Minibinder substitutions against a Bacillales rubrerythrin-domain protein

This site asks a binder to cover exposed aromatic and aliphatic side chains on a largely helical surface while also accommodating the glutamines and charged residues beside them. Covering nonpolar surface is generally favourable, but a polar group that loses its water needs a new partner. The target is a rubrerythrin diiron-binding domain-containing protein from Bacillales, possibly one domain of it, and the binder is a 64-residue minibinder. Every structure and outcome described here is computed, and none is measured.

Target sequence: MHYYAINNRGQQSVLSNQILKAINGEYTAIHCYGEIIQMAPSQKVREVVTEIRQDEIRHFETFSQVYQQLTGTQPQIEKQPSCPHSYVDAIKAAFIDEQETVDFYYDIASGTSDSTIQSAFKRAAADEQNHAVWFLYFLMGHQ

Starting binder: VATQSEIMERLFEKLAAKPNGSPKSHKDIVKAVAADHPDDEDIQALARKSDQELGRLLRAYLSQ

In silico complex, binder last:
Amino acid sequence: MHYYAINNRGQQSVLSNQILKAINGEYTAIHCYGEIIQMAPSQKVREVVTEIRQDEIRHFETFSQVYQQLTGTQPQIEKQPSCPHSYVDAIKAAFIDEQETVDFYYDIASGTSDSTIQSAFKRAAADEQNHAVWFLYFLMGHQ
Amino acid sequence: VATQSEIMERLFEKLAAKPNGSPKSHKDIVKAVAADHPDDEDIQALARKSDQELGRLLRAYLSQ
Repeated sequence: MHYYAINNRGQQSVLSNQILKAINGEYTAIHCYGEIIQMAPSQKVREVVTEIRQDEIRHFETFSQVYQQLTGTQPQIEKQPSCPHSYVDAIKAAFIDEQETVDFYYDIASGTSDSTIQSAFKRAAADEQNHAVWFLYFLMGHQ
Repeated sequence: VATQSEIMERLFEKLAAKPNGSPKSHKDIVKAVAADHPDDEDIQALARKSDQELGRLLRAYLSQ
């Protein structure tokens, strides 16, 4: 059982590290999208990005619960990078990050047989794809 | 024969000229441009790609 427990924790550690990376990415998004809302050039941008930010909060909460169930511990939040200082830079970074995160969340879902984890990350990936569409739309100057 | 980067630049120029709307997907955005430019074979080809392919192309272009 000791060898089995070490190997099982090793595989669980790979998945739990992926989920922890996702949690930190969501935490960063929650803060940086709050700054976008403050810089928003229109009510439309403010309203849409507020809804996007609510999705990120739900993702953060869901992934934190999954992490707790998987590891028995609370996720540790790493020191956050600074957010872009201008609206245009922030929207561009948000698009790139959202589009990269779609692939990352689908990779997490495909790398596990746990149906609860699969469903959470597939749903989150679909949300991130929708967010990327909106950030592109705003990047093109639509408001 | 235009490069992928040249095609994406042309797409961005045409997207910026579109009136405001409510986008549902990358594909919807590109199809709206393609409808206005039926003779642009490169834009027409972009409009036939999946959302996932379009997302990757858009990210690659914007990341350069």

In the starting model, binder Phe12 and Leu15 in helix 1, with Leu58 and Leu62 in helix 4, cover a nonpolar patch made of target Phe95, Leu136, Leu139 and Met140. A binder loop lies along target Val133, Trp134 and Tyr137, and binder His26, Arg56 and Arg59 reach the neighbouring polar residues. Each design is made from, and compared with, the best binder so far, called the parent. Residues belong to the binder unless identified as the target's.

1. Under the Leu15Val, Pro23Gln and Leu58His variant, interaction with the target is predicted to be disfavoured. In the parent, Leu15 rests on target Met140, Pro23 on target Val133, Trp134 and Tyr137, and Leu58 on target Phe95 and Leu136. The variant cannot be placed reliably, so its contacts are unknown. Shortening one nonpolar side chain and making two others polar plausibly weakens the packing, though no single substitution can be blamed.

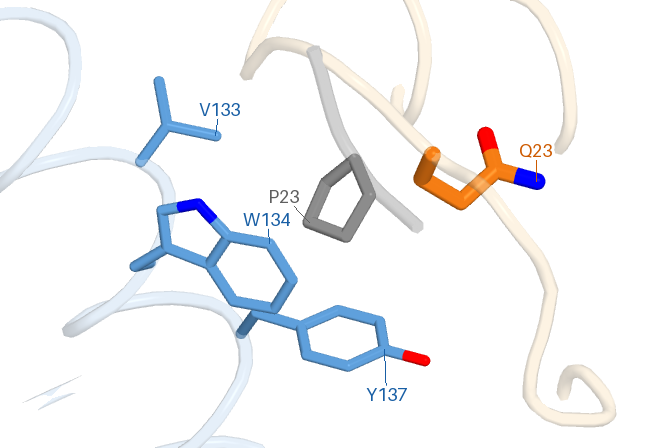
Pro23Gln laid onto the parent's pose, with the old side chain gray, the new one orange, and target Val133, Trp134 and Tyr137 blue. The close-ups each come from a single predicted structure, whose polar contacts are dashed; only those that persist from model to model count as bonds in the text.

2. The modelled interface for Ala16Arg with Ser22Glu is likely far better than the parent's. Ser22 in the loop only grazes target Lys44 and Trp134, whereas Glu22 forms a salt bridge with the lysine and lies against the indole. Position 16 in helix 1 stays marginal, and the Gly21 backbone loses its hydrogen bond to target Tyr137. The contacts suggest glutamate as the main contributor, although it is not tested alone. This design becomes the parent.

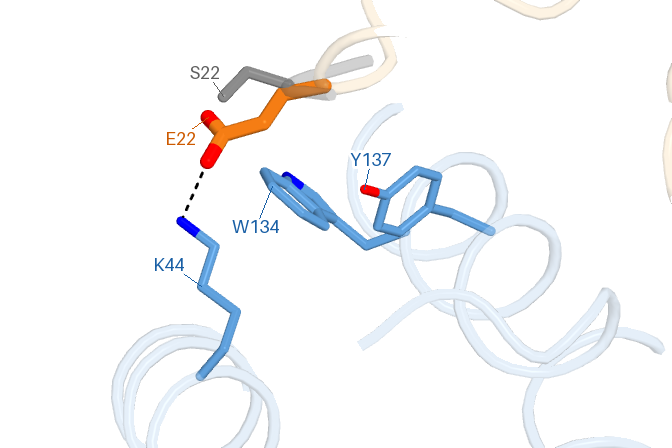
Ser22Glu beside target Lys44, Trp134 and Tyr137.

3. Predicted binding after Lys18Ser, Glu22Lys and Arg59Phe is greatly reduced. Lys22 still meets target Trp134 and hydrogen bonds to target Asn130, but the salt bridge is gone. Phe59 covers target Ile96, Gln99 and Glu100 as arginine does, without a positive charge to complement the glutamate. Loop position 18 remains peripheral. Poorer charge matching may outweigh the hydrogen bonds that Asn20 and Gly21 gain to target His142 and Tyr137.

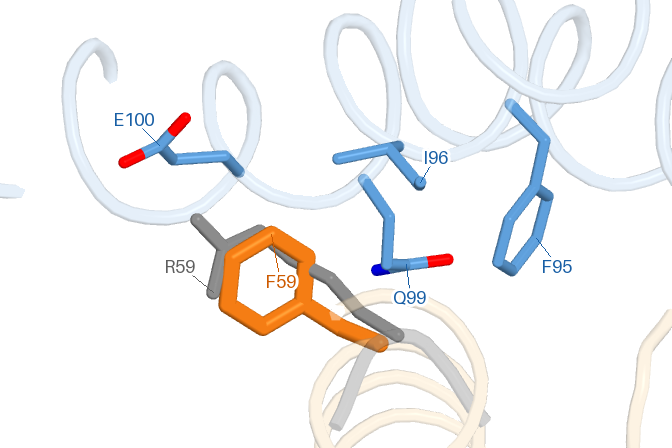
Arg59Phe with target Phe95, Ile96, Gln99 and Glu100.

4. With His26Ile, Gly55Gln and Arg59Phe, interaction is expected to be strongly disfavoured. The parent's His26, in helix 2, nestles against target Phe95, Val133 and Leu136 while hydrogen bonding to target Gln99 and Gln129. An isoleucine side chain cannot make those bonds. In helix 4, Gln55 adds bulk near target Gln99 and Phe59 removes a charge. Any of these could matter, and the model offers no dependable bound arrangement to distinguish them.

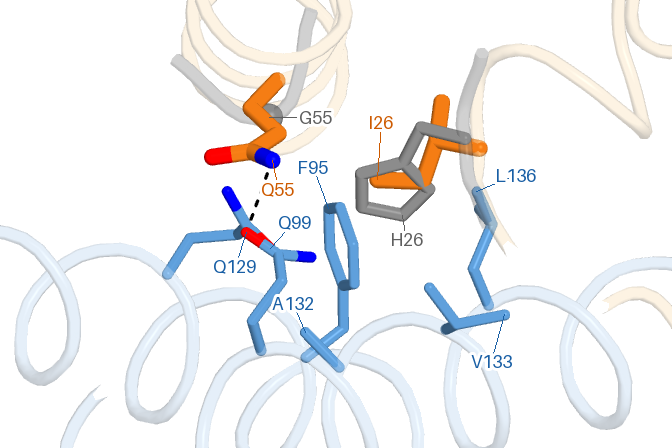
His26Ile and Gly55Gln among target Phe95, Gln99, Gln129, Val133 and Leu136.

5. For Gly55Lys with Ser63Ala, the computed interface is likely much worse than the parent's. Both helix 4 positions make little contact beforehand, Gly55 with target Phe95 and Gln99, and Ser63 with target Ile96, yet the variant finds no convincing placement. One reading is that glycine leaves room for the helix to approach the target, and a long lysine obstructs that approach.

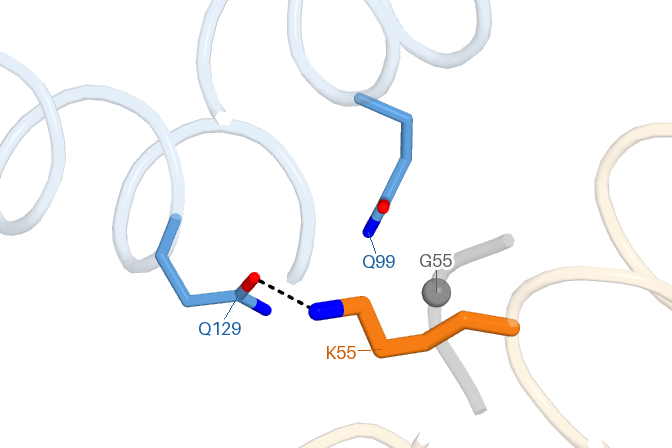
Gly55Lys near target Gln99 and Gln129.

6. Binding after Lys24Leu is predicted to fall sharply. Either side chain at this loop position only brushes target Val133, and the one contact lost is elsewhere, between Phe12 and target Leu136. The contacts do not explain a loss this large.

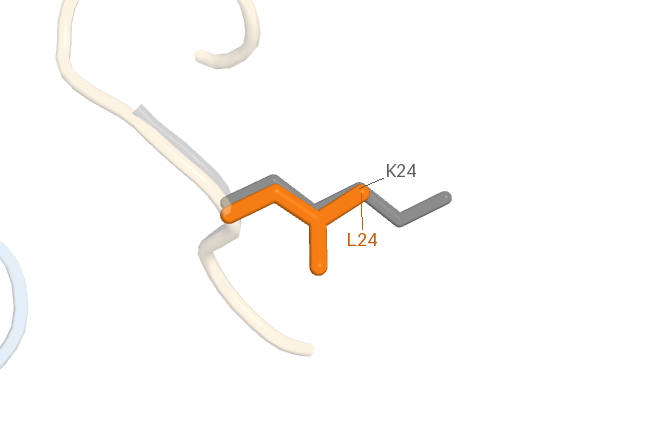
Lys24Leu, with no target residue close enough to be drawn.

7. Under the Leu62Phe variant, modelled interaction is disfavoured. Leu62, near the end of helix 4, contacts target Phe95, Ile96 and Leu139. The ring keeps these and adds target Lys92 and Leu136. Meanwhile Ile29 reaches target Met140, and Phe12 loses target Leu136. The two binder phenylalanines may compete for that part of the patch, which would offset the wider coverage.

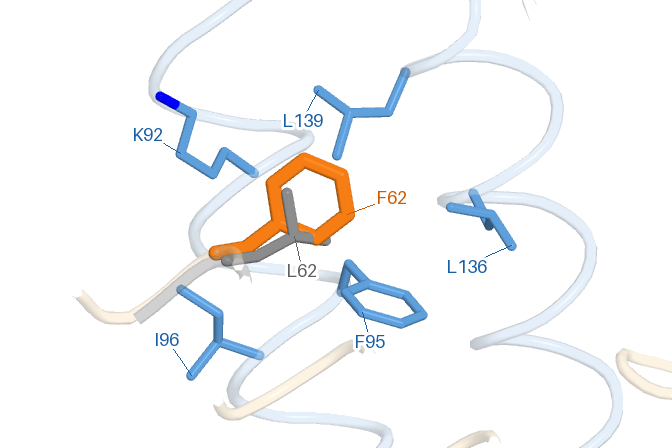
Leu62Phe against target Lys92, Phe95, Ile96, Leu136 and Leu139.

8. The predicted interface for Phe12Ile, Ser25Ala and Gly55Gln is likely far poorer than the parent's. Beforehand, Phe12 covers target Leu136 and Met140, while Ser25 in the loop scarcely meets target Val133. The variant's position on the target is uncertain. This design shares a side chain at position 55 with designs 4 and 5, which casts suspicion on Gln55 without clearing the other substitutions.

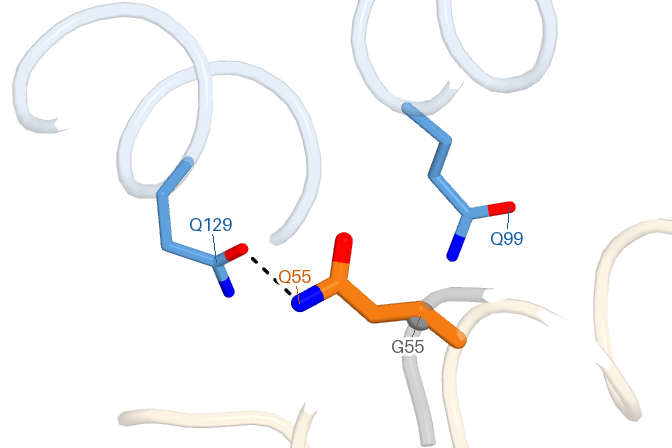
Gly55Gln beside target Gln99 and Gln129.

9. Computed binding after His26Phe is greatly reduced. Phenylalanine retains a flat ring for the surface formed by target Phe95, Val133 and Leu136, but it is larger and has no nitrogens to bond with target Gln99 and Gln129. No trustworthy complex emerges. This single substitution suggests that the position needs histidine's polarity, its smaller size, or both.

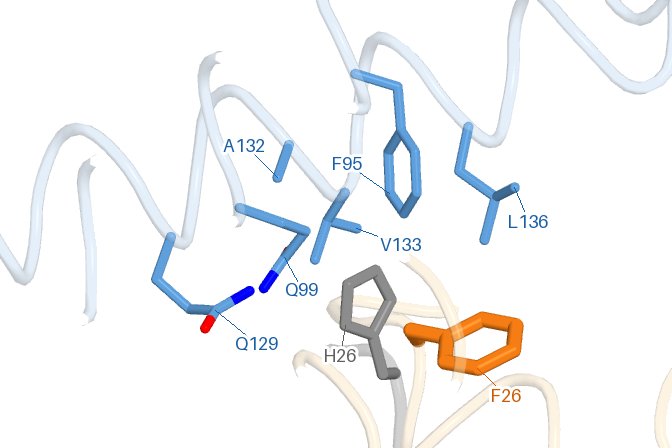
His26Phe laid onto the parent's pose, with target Phe95, Gln99, Gln129, Val133 and Leu136.

10. With Leu15Val, Glu22Asp and Arg56Asp, interaction is predicted to be heavily disfavoured. Val15 keeps target Met140, and Asp22 keeps both target Lys44 and Trp134. In helix 4, however, the salt bridge from Arg56 to target Asp103 gives way to two neighbouring negative charges. That repulsion is the most evident candidate, but other contacts shift too: Leu11 gains target Met140, for example, while Phe12 and Leu62 lose target Leu136 and Ile96, respectively.

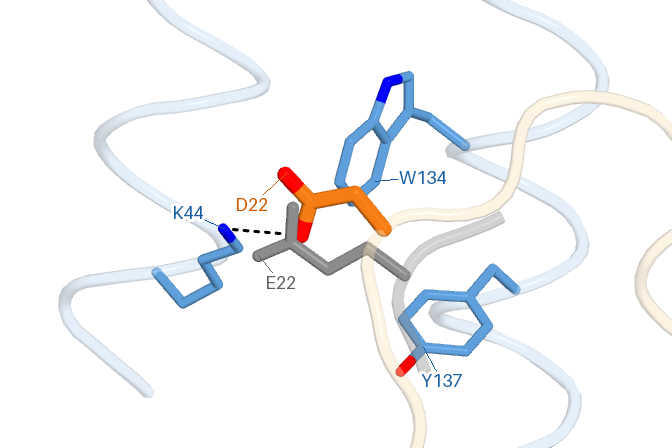
Glu22Asp with target Lys44, Trp134 and Tyr137.

11. For Phe12Leu, the modelled interface is likely far better than the parent's. Phenylalanine at this helix 1 position touches target Leu136 and Met140, whereas leucine keeps only the methionine. Contacts alone do not account for the gain. A smaller, still nonpolar side chain may let the helices settle more comfortably over the patch. This design becomes the parent.

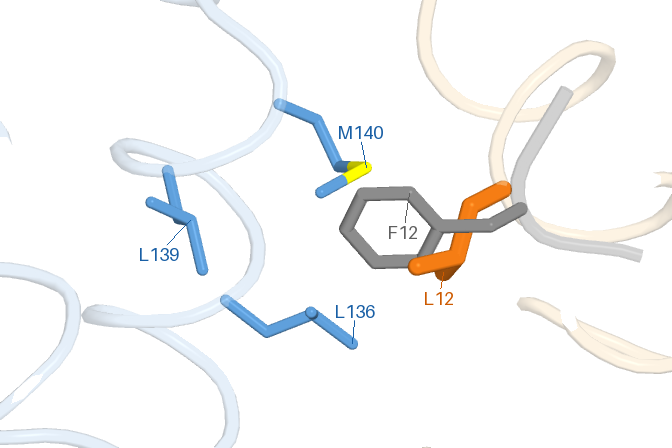
Phe12Leu near target Leu136, Leu139 and Met140.

12. Expected binding after Lys18Ser, Pro23Leu and His26Phe is much reduced. Position 18 again hardly engages the target. Leu23 keeps proline's partners, but adjacent Glu22 leaves target Trp134. Phe26 sits against target Phe95, Ala132, Val133 and Leu136 without histidine's hydrogen bonds, a likely cost given design 9. New contacts from Asp51 to target Gln129, and from Gln52 to target Asp103 and Tyr106, apparently do not compensate.

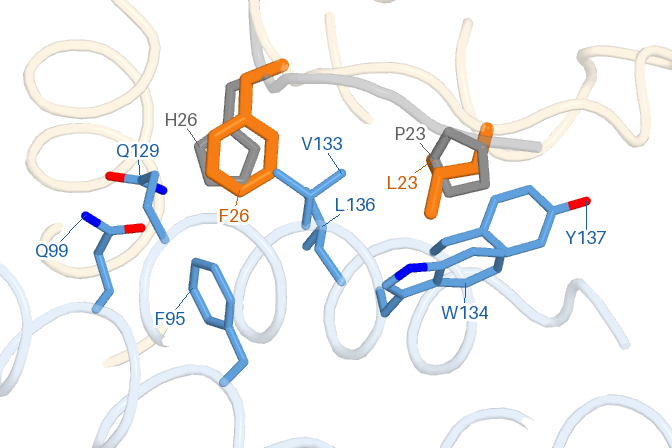
His26Phe and Pro23Leu with target Phe95, Gln99, Gln129, Val133, Trp134, Leu136 and Tyr137.

13. Under the Gly55Asn variant, computed interaction is strongly disfavoured. Where glycine just skims target Gln99, asparagine presses against it and hydrogen bonds to target Gln129. His26 loses its own bond to target Gln129, Arg56 loses its salt bridge, and Arg59 leaves target Ile96. The added side chain appears to displace a more useful network, consistent with the earlier designs that replace this glycine.

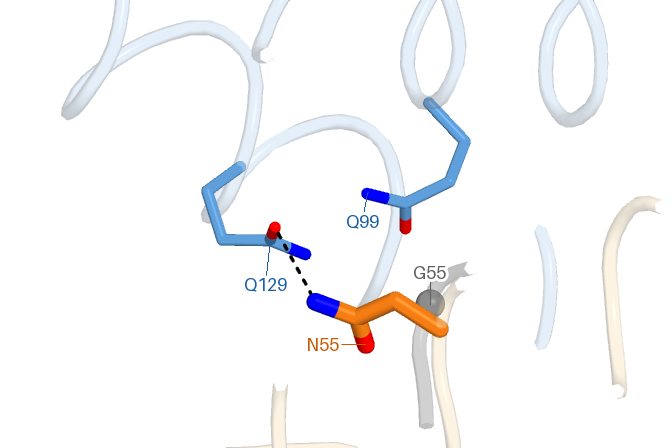
Gly55Asn next to target Gln99 and Gln129.

14. The predicted interface for Lys18Ala, Asn20Leu and Leu62Phe is likely better than the parent's. Ala18 remains at the fringe, while Leu20 in the loop turns a glancing approach to target Tyr137 and His142 into packing. Phe62 extends leucine's contacts with target Phe95 and Leu139 to target Lys92, Ile96, Leu136 and Met140. Leu62Phe alone fares worse in design 7, so either Leu12 now leaves room for the ring or the accompanying substitutions may outweigh its cost. All three pass into the new parent.

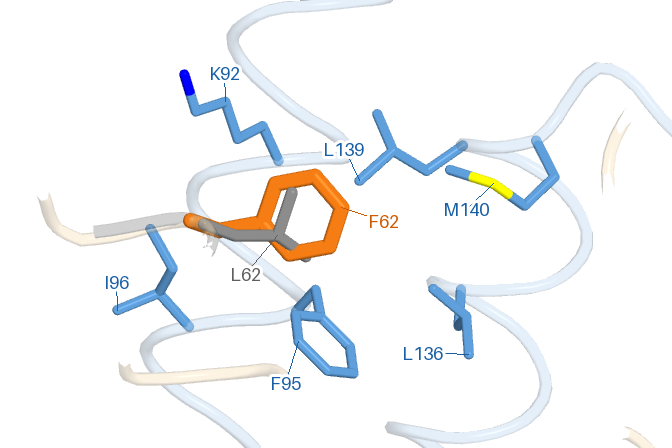
Leu62Phe among target Lys92, Phe95, Ile96, Leu136, Leu139 and Met140.

15. Modelled binding after Gln52Met is essentially unchanged. Gln52 in helix 4 hardly reaches target Tyr106, whereas methionine lies against both target Val102 and Tyr106. A flexible nonpolar chain suits those partners, but the extra contact seems to bring no net benefit. The parent keeps glutamine.

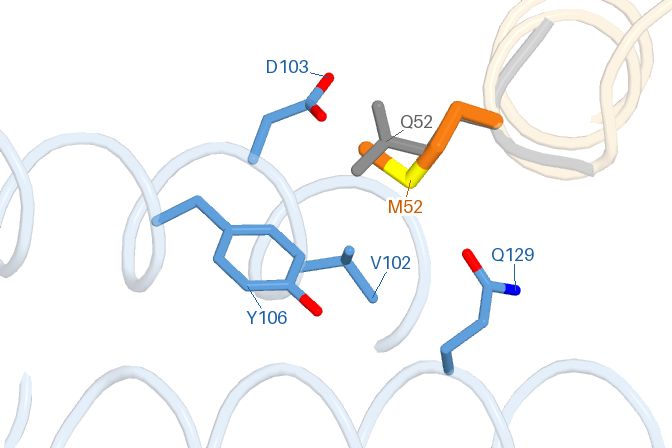
Gln52Met near target Val102, Asp103, Tyr106 and Gln129.

16. With Leu58Trp and Phe62Arg, interaction is expected to be strongly disfavoured. Both parent residues cover target Phe95 and Leu136 in the nonpolar patch, and the variant has no reliable docking geometry. Tryptophan may be too bulky for leucine's space, and arginine would bring a charge onto a largely hydrophobic surface. Their effects cannot be separated here.

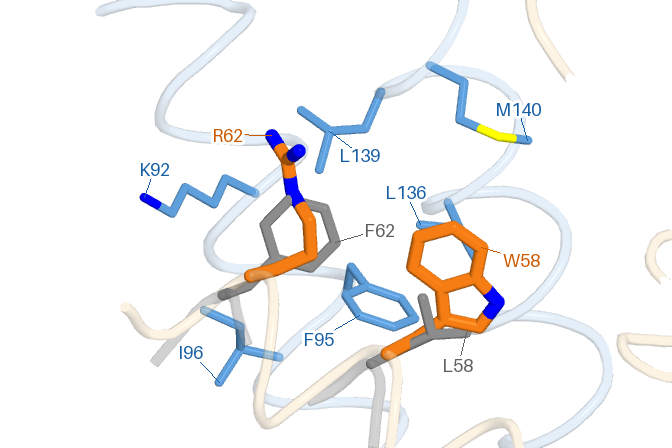
Phe62Arg and Leu58Trp with target Lys92, Phe95, Ile96, Leu136, Leu139 and Met140.

17. For Arg16Glu with Arg56Ala, the computed interface is likely worse than the parent's. In this parent Arg16 lies against target Met140, which Glu16 only grazes. Ala56 gives up the salt bridge to target Asp103 and has no consistent partner, and Leu20 slips off target Tyr137. Lost packing and lost charge pairing could both contribute.

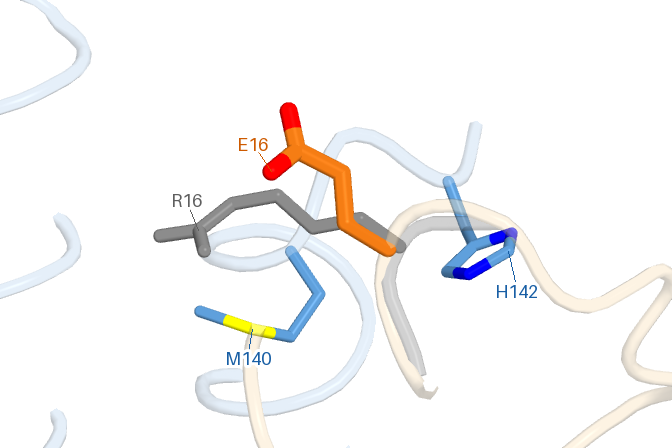
Arg16Glu beside target Met140 and His142.

18. Predicted binding after Arg16Leu, Ser25Ile and Asp51Leu drops steeply. In the parent, Arg16 contacts target Met140, while Ser25 and Asp51 make only faint contact with target Val133 and Gln129, respectively. The variant cannot be positioned with confidence, leaving the cause unresolved. Making three polar positions nonpolar could disturb the binder's own shape as well as its fit.

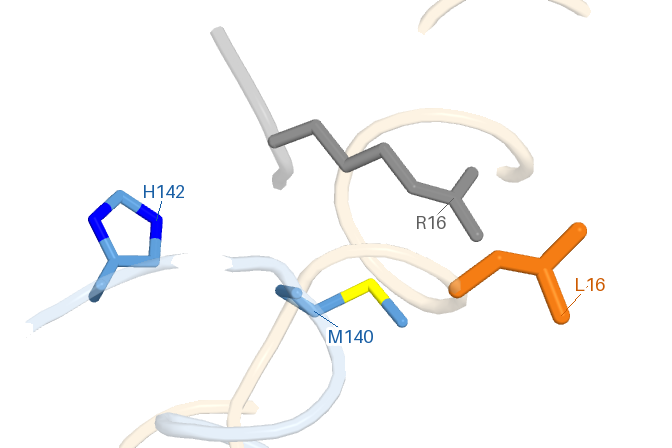
Arg16Leu laid onto the parent's pose, near target Met140 and His142.

19. Under the Pro23Val variant, modelled interaction is heavily disfavoured. Valine meets target Val133, Trp134 and Tyr137 just as proline does. However, Glu22 loses both target Lys44 and Trp134, and Leu58 loses target Leu136. Proline's constrained backbone probably holds the loop so that Glu22 can reach its partners, which also fits the disturbance of Glu22 beside Leu23 in design 12.

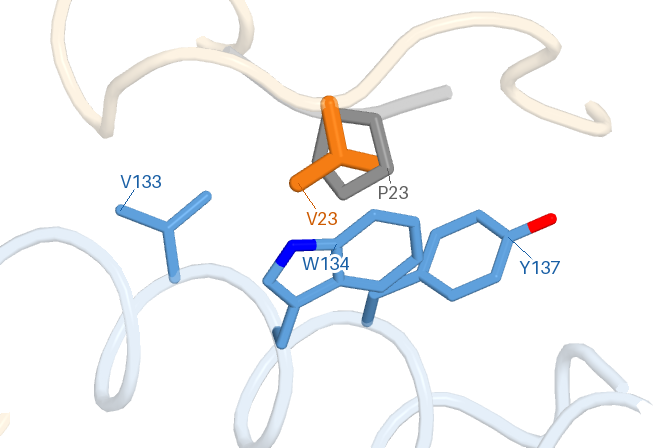
Pro23Val against target Val133, Trp134 and Tyr137.

Design 14 ranks best overall, with a confidently modelled interface and predicted binding far better than that of the starting binder. It carries Phe12Leu, Ala16Arg, Lys18Ala, Asn20Leu, Ser22Glu and Leu62Phe.

Final binder: VATQSEIMERLLEKLRAAPLGEPKSHKDIVKAVAADHPDDEDIQALARKSDQELGRLLRAYFSQ

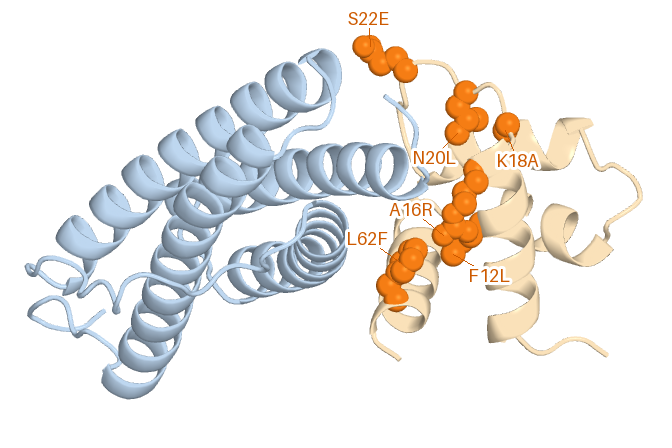
The whole final complex, with the target pale blue, the binder pale orange, and side chains that differ from the start as orange spheres.

The predictions favour nonpolar side chains of suitable size over the target's hydrophobic patch: Leu12 and Leu15, joined by the long chain of Arg16, on target Met140, and Leu58 on target Phe95 and Leu136. Leucine outperforms phenylalanine at position 12, while Phe62 is supported only in the company of Leu12, Ala18 and Leu20. In the loop, the favoured arrangement has Leu20 on target Tyr137 and His142, Pro23 on target Val133, Trp134 and Tyr137, and Glu22 paired with target Lys44.

On the polar side, the predictions favour His26 bonded to target Gln99 and Gln129, glycine at position 55, and Arg56 and Arg59 facing target Asp103 and Glu100. They argue against replacing Pro23, His26 or Gly55, and against leucine in place of Lys24. Less directly, since these changes come only in combinations, they discourage charge reversal at positions 22 and 56, polar or oversized residues at 58, and arginine at 62. An added contact is no sure sign of better predicted binding, especially when it displaces these existing pairings.